User: The target is a HEPN AbiU2-like domain-containing protein from Gammaproteobacteria: MNDEFRTVTDISSSLNEFKKLISSNIFNQPDNPFFKSALIHLLILSRDLTQKSYIKGKTIDFTDDMVVTDKIKNVTFLIKHARDAVCHIDSQNHVLCKENNIMFSFNVIFGKGTLAQIGDLTMTSDYDDDICIFFGDQKIYLVRHIIRAVKEAELYLKEYYKNTEYSFFLSNC

The starting binder is a nanobody: EVQLVESGGGLVQTGDSLRLSCAASGSTISLLSAAWFRQAPGKQRELVARVDRDGDASYADFAKVRFTISRDTAKQTVYLQMSSLRPEDTAVYYCAVATEDGGYWGQGTQVTVSS

Backbone model:
């Protein structure tokens, strides 16, 4: 009983924090010194929310705009792997900043373009209206993956609690 | 840390009125919405009334005519004015608030309506 209220409180806190980060304009500022920290926090929050949706009975499982593998079967796994990988990504920011291009911070492309080619591996962003984050041989989009997955988790979690006393605590997120 | 204290409950007769108060104390960054719930013995806790961040109120069907929720932002206090009380209104009444940092419950105040 107290565990369920704690779960709802954690969901509410994660949703509020996620929405504050998205509305903060940090992700339009590639040279912001907090860009990497905000992205790490965003991945932590999105992983928390998609995991809670999974635990409550719905895996956020779309595969649009991603490469499906044995380990990355859907966007929930993509977010998990991106969150896990982000600490290793932060060592590459210094190299990209020397390119004198606003599209180079933390292995990130703002809009459509190609970041680098290493052998047969090409780091390409396919969309002008998104931000693409690269980690290893994988990529994740801010809008198409992270924001969409969190919105789908939010809708499910609010529906899950809608006929309970806990729905009041989720209504202001 | 927000602490909620309800008051104004008690034993009354059918047809009487009561005003419940819920005072929020401690650090309150932003009080987004507030609500009153009630729980009768052996029943689930149910929403009575809520007031949102814009000041718009809404009510359960049983409360629409007889109860009024309001708040005083200067005092950080939420009220439930109950009139034409009936024995079926007998319950523990709980204040709840939502903030940007999460939600809080009060300890509850007993309302008992005798015939």
């Amino acid at each position: 009983m107290n565990d369920e209220f704690r779960t709802v409180t954690d969901i509410s806190s994660s949703l509020n924090e996620f929405k504050k980060l998205i509305s903060s304009n940090i992700f339009n500022q590639p040279d912001n010194p907090f860009f990497k920290s905000a992205l790490i926090h965003l991945l932590i929050l999105s992983r928390d929310l998609t995991q809670k949706s999974y635990i409550k009975g719905k895996t956020i499982d779309f595969t649009d705009d991603m490469v499906v593998t044995d380990k990355i079967k859907n966007v929930t796994f993509l977010i998990k792997h991106a969150r896990d990988a982000v600490c290793h990504i932060d060592s590459q920011n210094h190299v990209l900043c020397k390119e004198n291009n606003i599209m180079f911070s933390f292995n990130v492309i703002f809009g459509k373009g190609t970041l680098a080619q290493i052998g047969d591996l090409t780091m390409t962003s396919d969309y002008d209206d998104d931000i693409c984050i690269f980690f290893g041989d994988q990529k994740i989009y801010l809008v198409r993956h992270i924001i969409r997955a969190v919105k789908e988790a939010e809708l499910y979690l609010k529906e899950y609690y809608k006929n309970t006393e806990y729905s009041f605590f989720l209504s202001n997120c | 840390e927000v602490q909620l204290v309800e008051s104004g409950g008690g034993l009354v007769q059918t047809g009487d009125s009561l005003r419940l108060s819920c005072a929020a104390s401690g650090s309150t960054i932003s009080l987004l919405s507030a609500a009153w719930f009630r729980q009768a013995p052996g029943k689930q806790r149910e929403l009575v009334a809520r007031v949102d961040r814009d000041g718009d109120a809404s009510y359960a069907d049983f409360a629409k005519v007889r109860f009024t929720i309001s708040r005083d932002t200067a005092k950080q206090t939420v009220y439930l004015q109950m009139s034409s009380l009936r024995p079926e209104d007998t319950a523990v009444y709980y204040c709840a608030v939502a903030t940007e940092d999460g939600g809080y419950w009060g300890q509850g105040t007993q309302v008992t309506v005798s015939s």

Where do they meet?

Advisor: On a mostly helical site. With each chain numbered sequentially, rather than by an antibody scheme, target Phe168 is surrounded by binder Ser33, Ala35, Phe37, Arg50, Ala96 and Ala98. Binder Trp105 lies against target Phe5 and Phe169, and binder Glu100 reaches target Asn16 and Lys20. All structures and outcomes here are computed predictions, not assay measurements.

User: The first trial puts glycine in place of binder Ala96, a CDR3 residue resting on target Phe168 and Phe169. Is the variant a stronger binder than the start, or a weaker one?

Advisor: A far weaker one, by prediction, with no reliable bound arrangement. Glycine probably costs both the methyl group's packing and some backbone rigidity.

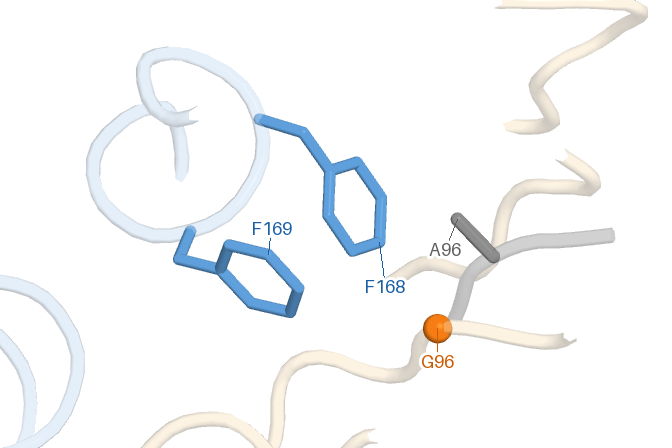
Glycine in place of Ala96 beside target Phe168 and Phe169, with the old residue gray, the new orange and the target's blue. Only one of the repeated predictions is pictured each time, with dashes for its possible hydrogen bonds; the description keeps to bonds found in a majority of the models.

User: In CDR1, binder Ser33 touches target Phe168 and hydrogen-bonds to target Asn172. Does phenylalanine in its place tend to improve or spoil binding?

Advisor: It is predicted to spoil it badly, and the binder cannot be placed with confidence. There may be no room for a second ring beside target Phe168.

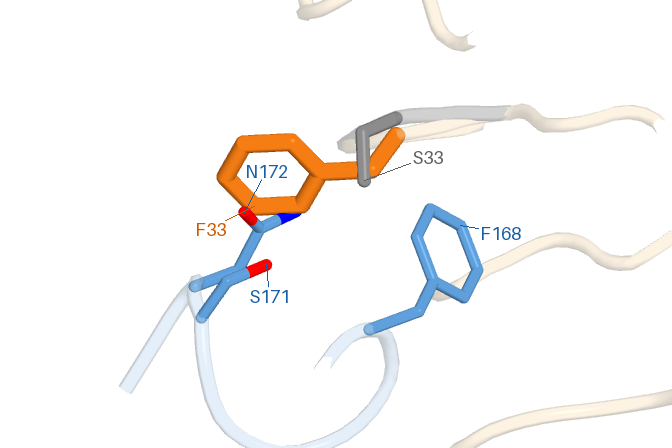
Phenylalanine in place of Ser33, overlaid on the earlier pose with target Phe168, Ser171 and Asn172.

User: Binder Leu32 and Ala35, both in CDR1, contact target Asn172 and Phe168 respectively. Is binding preserved with isoleucine in place of Leu32 and leucine in place of Ala35?

Advisor: No, predicted binding is greatly reduced, and no dependable complex emerges. Leucine could crowd target Phe168, but either substitution might be responsible.

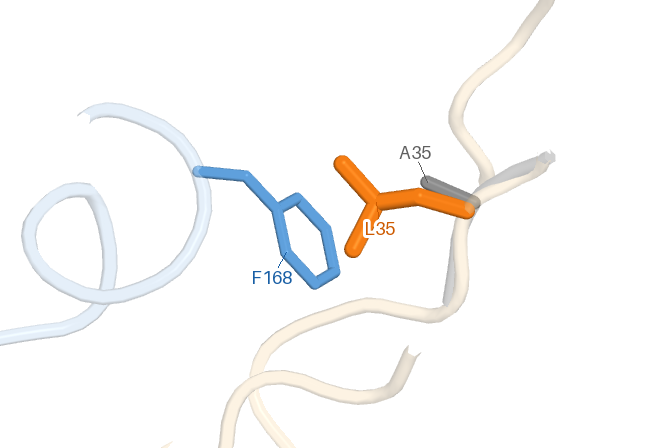
Leucine in place of Ala35, overlaid on the earlier pose with target Phe168.

User: Binder Ala57 in CDR2 has no consistent target contact, while Glu100 in CDR3 makes a salt bridge to target Lys20 and a backbone hydrogen bond to target Asn16. True or false: threonine in place of Ala57, with aspartate in place of Glu100, weakens binding.

Advisor: True, modelled binding becomes weaker, and the new contacts are uncertain. Aspartate keeps the charge but may be too short to pair well with the lysine, though the threonine could also matter.

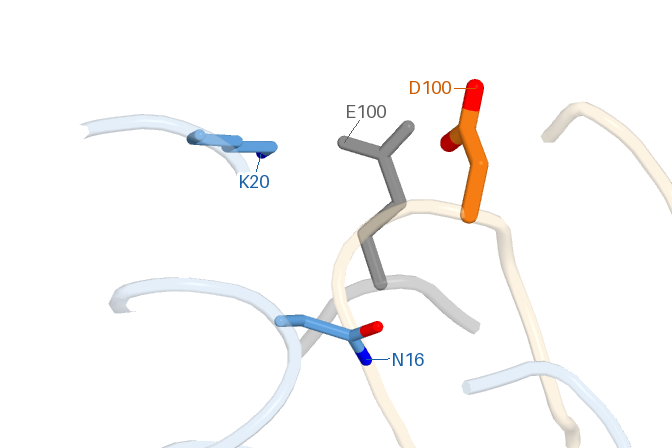
Aspartate in place of Glu100, with target Asn16 and Lys20.

User: Binder Arg50 in CDR2 lies against target Phe168 and hydrogen-bonds to target Ser171. Is leucine in its place likely to hurt the interaction?

Advisor: Yes, it is expected to hurt severely, leaving no trustworthy pose. Arginine offers a long packing surface with a polar tip, and leucine presumably cannot do both jobs. The starting design remains the current lead.

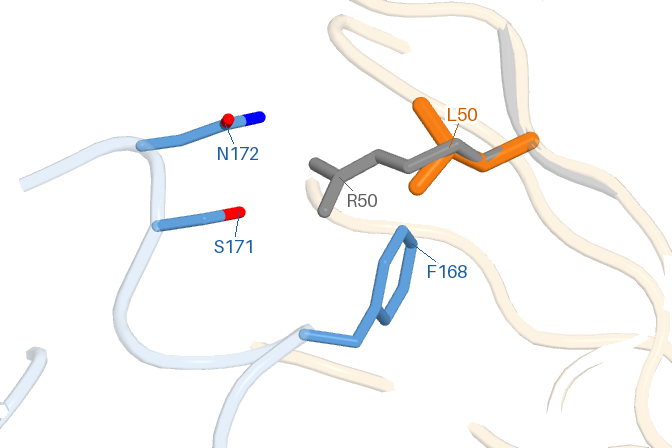
Leucine in place of Arg50, overlaid on the earlier pose with target Phe168, Ser171 and Asn172.

User: Next comes alanine in place of binder Ser33, the neighbor of target Phe168 and Asn172, with threonine in place of Asp101, a CDR3 residue without a steady contact. Stronger or weaker than the current lead?

Advisor: Stronger, in the prediction, and both substitutions carry forward. Binder Ala33 loses the hydrogen bond but nestles against both target residues, while Thr101 grazes target Ser13. A methyl may suit the aromatic neighbor better than a hydroxyl, or removing the aspartate's charge may help; this trial cannot separate them.

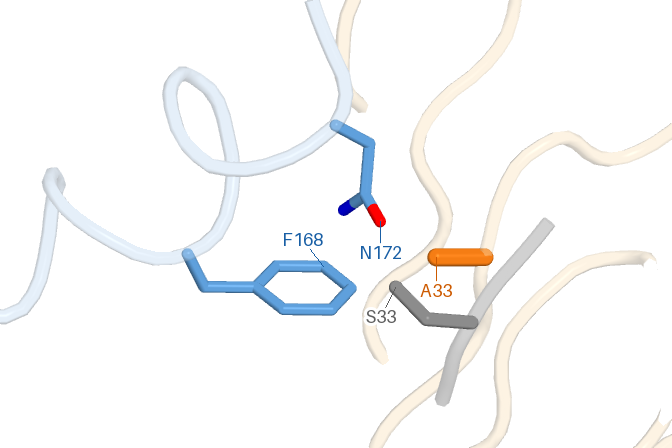
Alanine in place of Ser33, with target Phe168 and Asn172.

User: Binder Leu32 now just brushes target Asn16 and Asn172, and binder Ala98 in CDR3 sits against target Phe168. Do serine in place of Leu32 and tyrosine in place of Ala98 together improve or spoil binding?

Advisor: They spoil predicted binding heavily, with no convincing placement of the binder. Tyrosine may overfill the space around target Phe168, although losing the leucine could contribute.

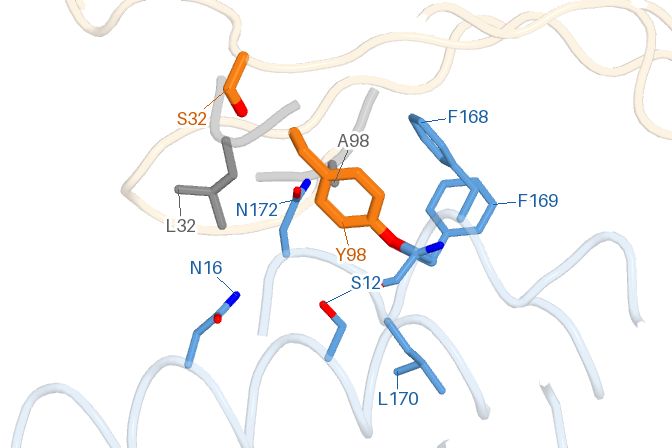
Tyrosine in place of Ala98 and serine in place of Leu32, near target Asn16, Phe168, Phe169 and Asn172.

User: Binder Gly103 in CDR3 lightly touches target Phe5, Thr9 and Phe169. Is binding preserved with serine in its place?

Advisor: No, computed binding falls sharply, and the bound geometry is unresolved. Perhaps serine sacrifices glycine's flexibility without reaching partners that would repay it.

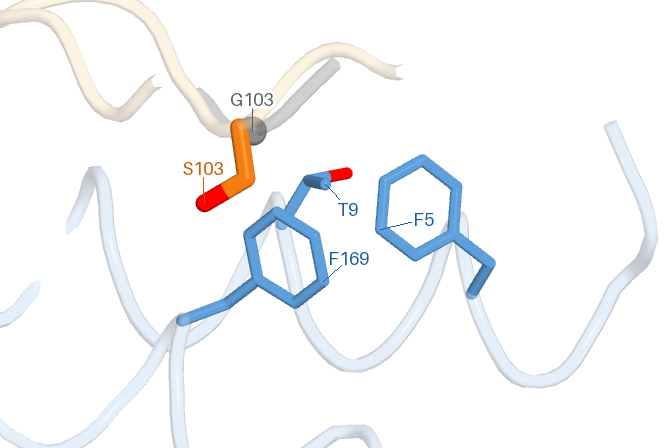
Serine in place of Gly103, overlaid on the earlier pose with target Phe5, Thr9 and Phe169.

User: True or false: phenylalanine in place of binder Ala96, which contacts target Phe168 and Phe169, makes a weaker binder.

Advisor: True, it is predicted to be much weaker, with no reliable pose. Since glycine also fares poorly, the space seems to fit a methyl group but not a ring.

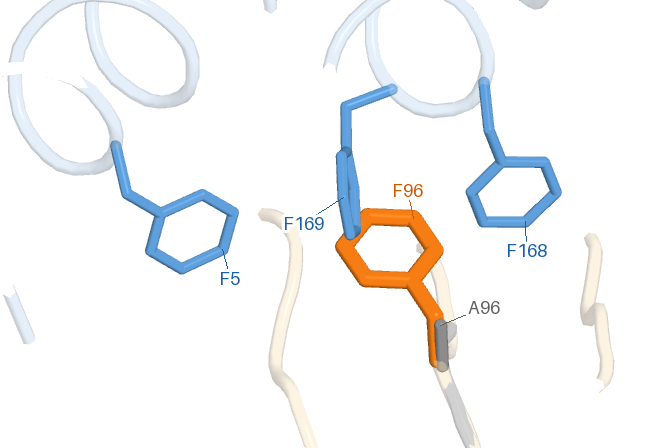
Phenylalanine in place of Ala96, overlaid on the earlier pose with target Phe5, Phe168 and Phe169.

User: Binder Ala34 in CDR1 only grazes target Phe168. Is arginine in its place likely to hurt?

Advisor: No, it is actually predicted to help, and it joins the current lead. Arg34 still only grazes that ring, while binder Ala98 gains packing against target Phe169. The arginine's own contacts do not explain the gain, so the effect may be indirect.

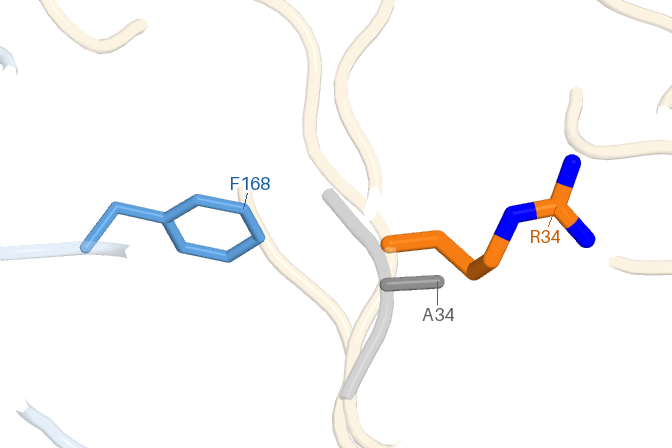
Arginine in place of Ala34, with target Phe168.

User: With phenylalanine in place of binder Ala35, which rests on target Phe168, is the variant stronger or weaker?

Advisor: Far weaker, as modelled, and without a credible complex. This substitution comes alone, so it supports the idea that position 35 has little spare room.

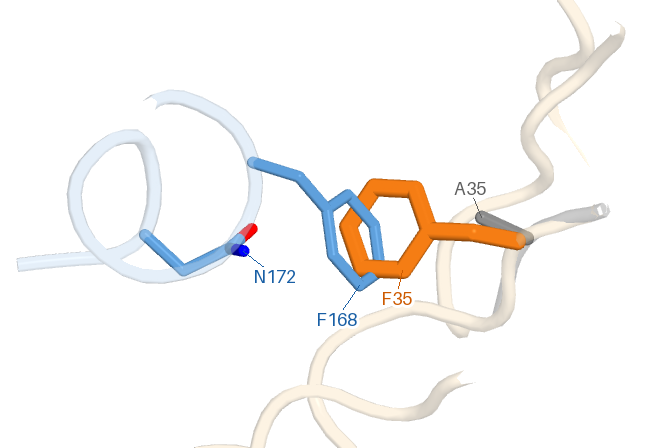
Phenylalanine in place of Ala35, overlaid on the earlier pose with target Phe168 and Asn172.

User: Does lysine in place of binder Arg34, with its slight contact to target Phe168, improve or spoil binding?

Advisor: It seems to do neither in the prediction, so the current lead keeps arginine. Lysine makes the same glancing contact, suggesting that either long, positive side chain serves.

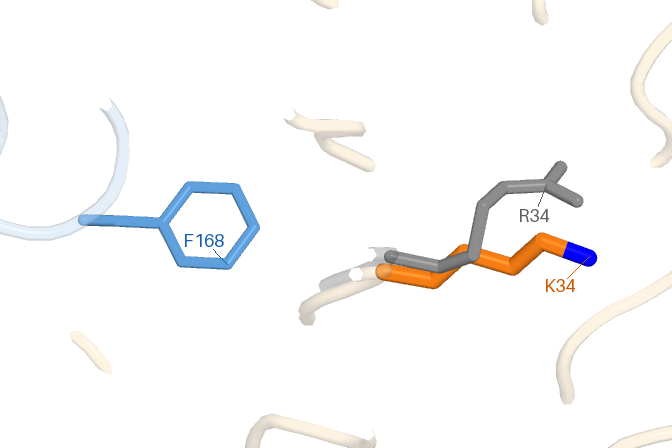
Lysine in place of Arg34, with target Phe168.

User: Binder Ala33 sits against target Phe168. Is binding preserved with tyrosine in its place?

Advisor: No, it is predicted to drop steeply, and no clear pose remains. As with phenylalanine here, the ring is probably too bulky for a spot that accepts serine or alanine.

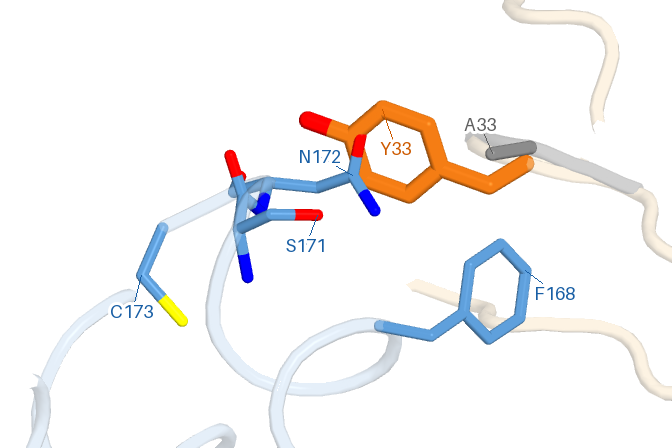
Tyrosine in place of Ala33, overlaid on the earlier pose with target Phe168, Ser171, Asn172 and Cys173.

User: Binder Gly102 in CDR3 skims target Thr9, Ser12 and Phe169. True or false: lysine in its place weakens binding.

Advisor: True, computed binding becomes far weaker. The lysine only brushes target Thr9. Binder Glu100 gains a backbone hydrogen bond to target Ser12 and binder Thr101 settles against target Ser13, but binder Ala96 loses target Phe169. The loop may shift to accommodate lysine at the expense of more valuable packing.

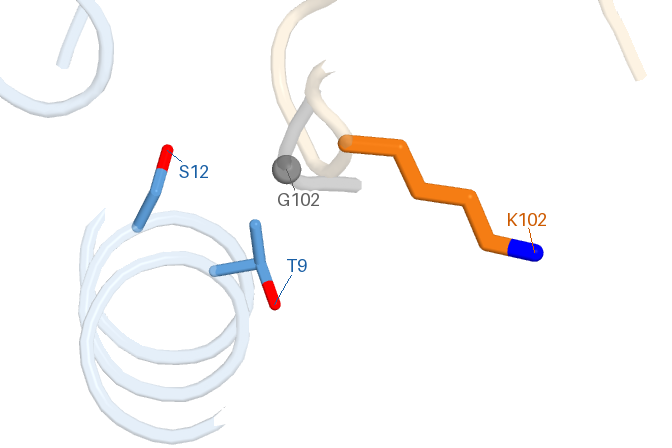
Lysine in place of Gly102, with target Thr9 and Ser12.

User: Is asparagine in place of binder Gly103, with its light contacts to target Phe5, Thr9 and Phe169, likely to hurt?

Advisor: No, it is expected to help, and this variant becomes the current lead. Asn103 presses against target Phe5 and Phe169 and hydrogen-bonds to target Thr9 and Ser12. Binder Thr101 adds a backbone hydrogen bond to target Ser13. Meanwhile, binder Arg45 loses a salt bridge to target Glu165, and binder Ala98 its packing against target Phe169. Asparagine's longer reach and amide group plausibly make connections that serine cannot.

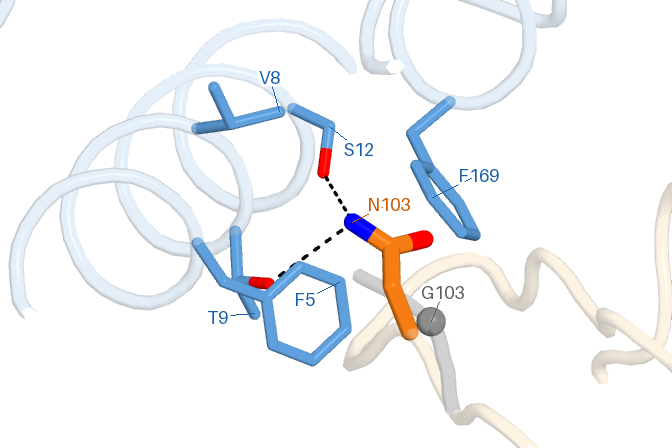
Asparagine in place of Gly103, with target Phe5, Val8, Thr9, Ser12 and Phe169.

User: Which design is best overall?

Advisor: The one carrying Ala33, Arg34, Thr101 and Asn103, which has a confidently modelled interface and is predicted to bind far better than the start: EVQLVESGGGLVQTGDSLRLSCAASGSTISLLARAWFRQAPGKQRELVARVDRDGDASYADFAKVRFTISRDTAKQTVYLQMSSLRPEDTAVYYCAVATETGNYWGQGTQVTVSS

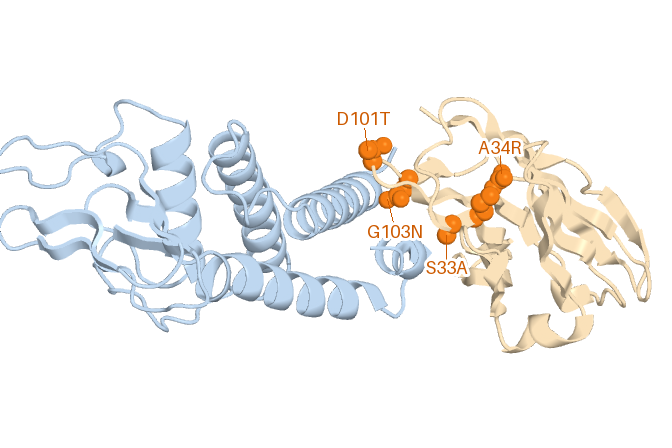
The whole final complex, with the target pale blue, the binder pale orange and side chains that differ from the start as orange spheres.

User: What does this target want from a binder?

Advisor: The predictions favor a close fit around target Phe168, lined by alanines at binder positions 33, 35, 96 and 98, with Arg50 supplying both packing and hydrogen bonds to target Ser171 and Asn172. The binder's framework residues Phe37, Arg45 and Trp105 add packing, though no trial tests them.

They also favor arginine or lysine at binder position 34, glycine at 102, and asparagine at 103 to engage target Thr9 and Ser12. Binder Glu100 and Thr101 look worth keeping, on evidence from paired substitutions only. They disfavor aromatic rings in the alanine lining, most clearly at 33, 35 and 96, along with glycine at 96, leucine at 50, lysine at 102 and serine at 103.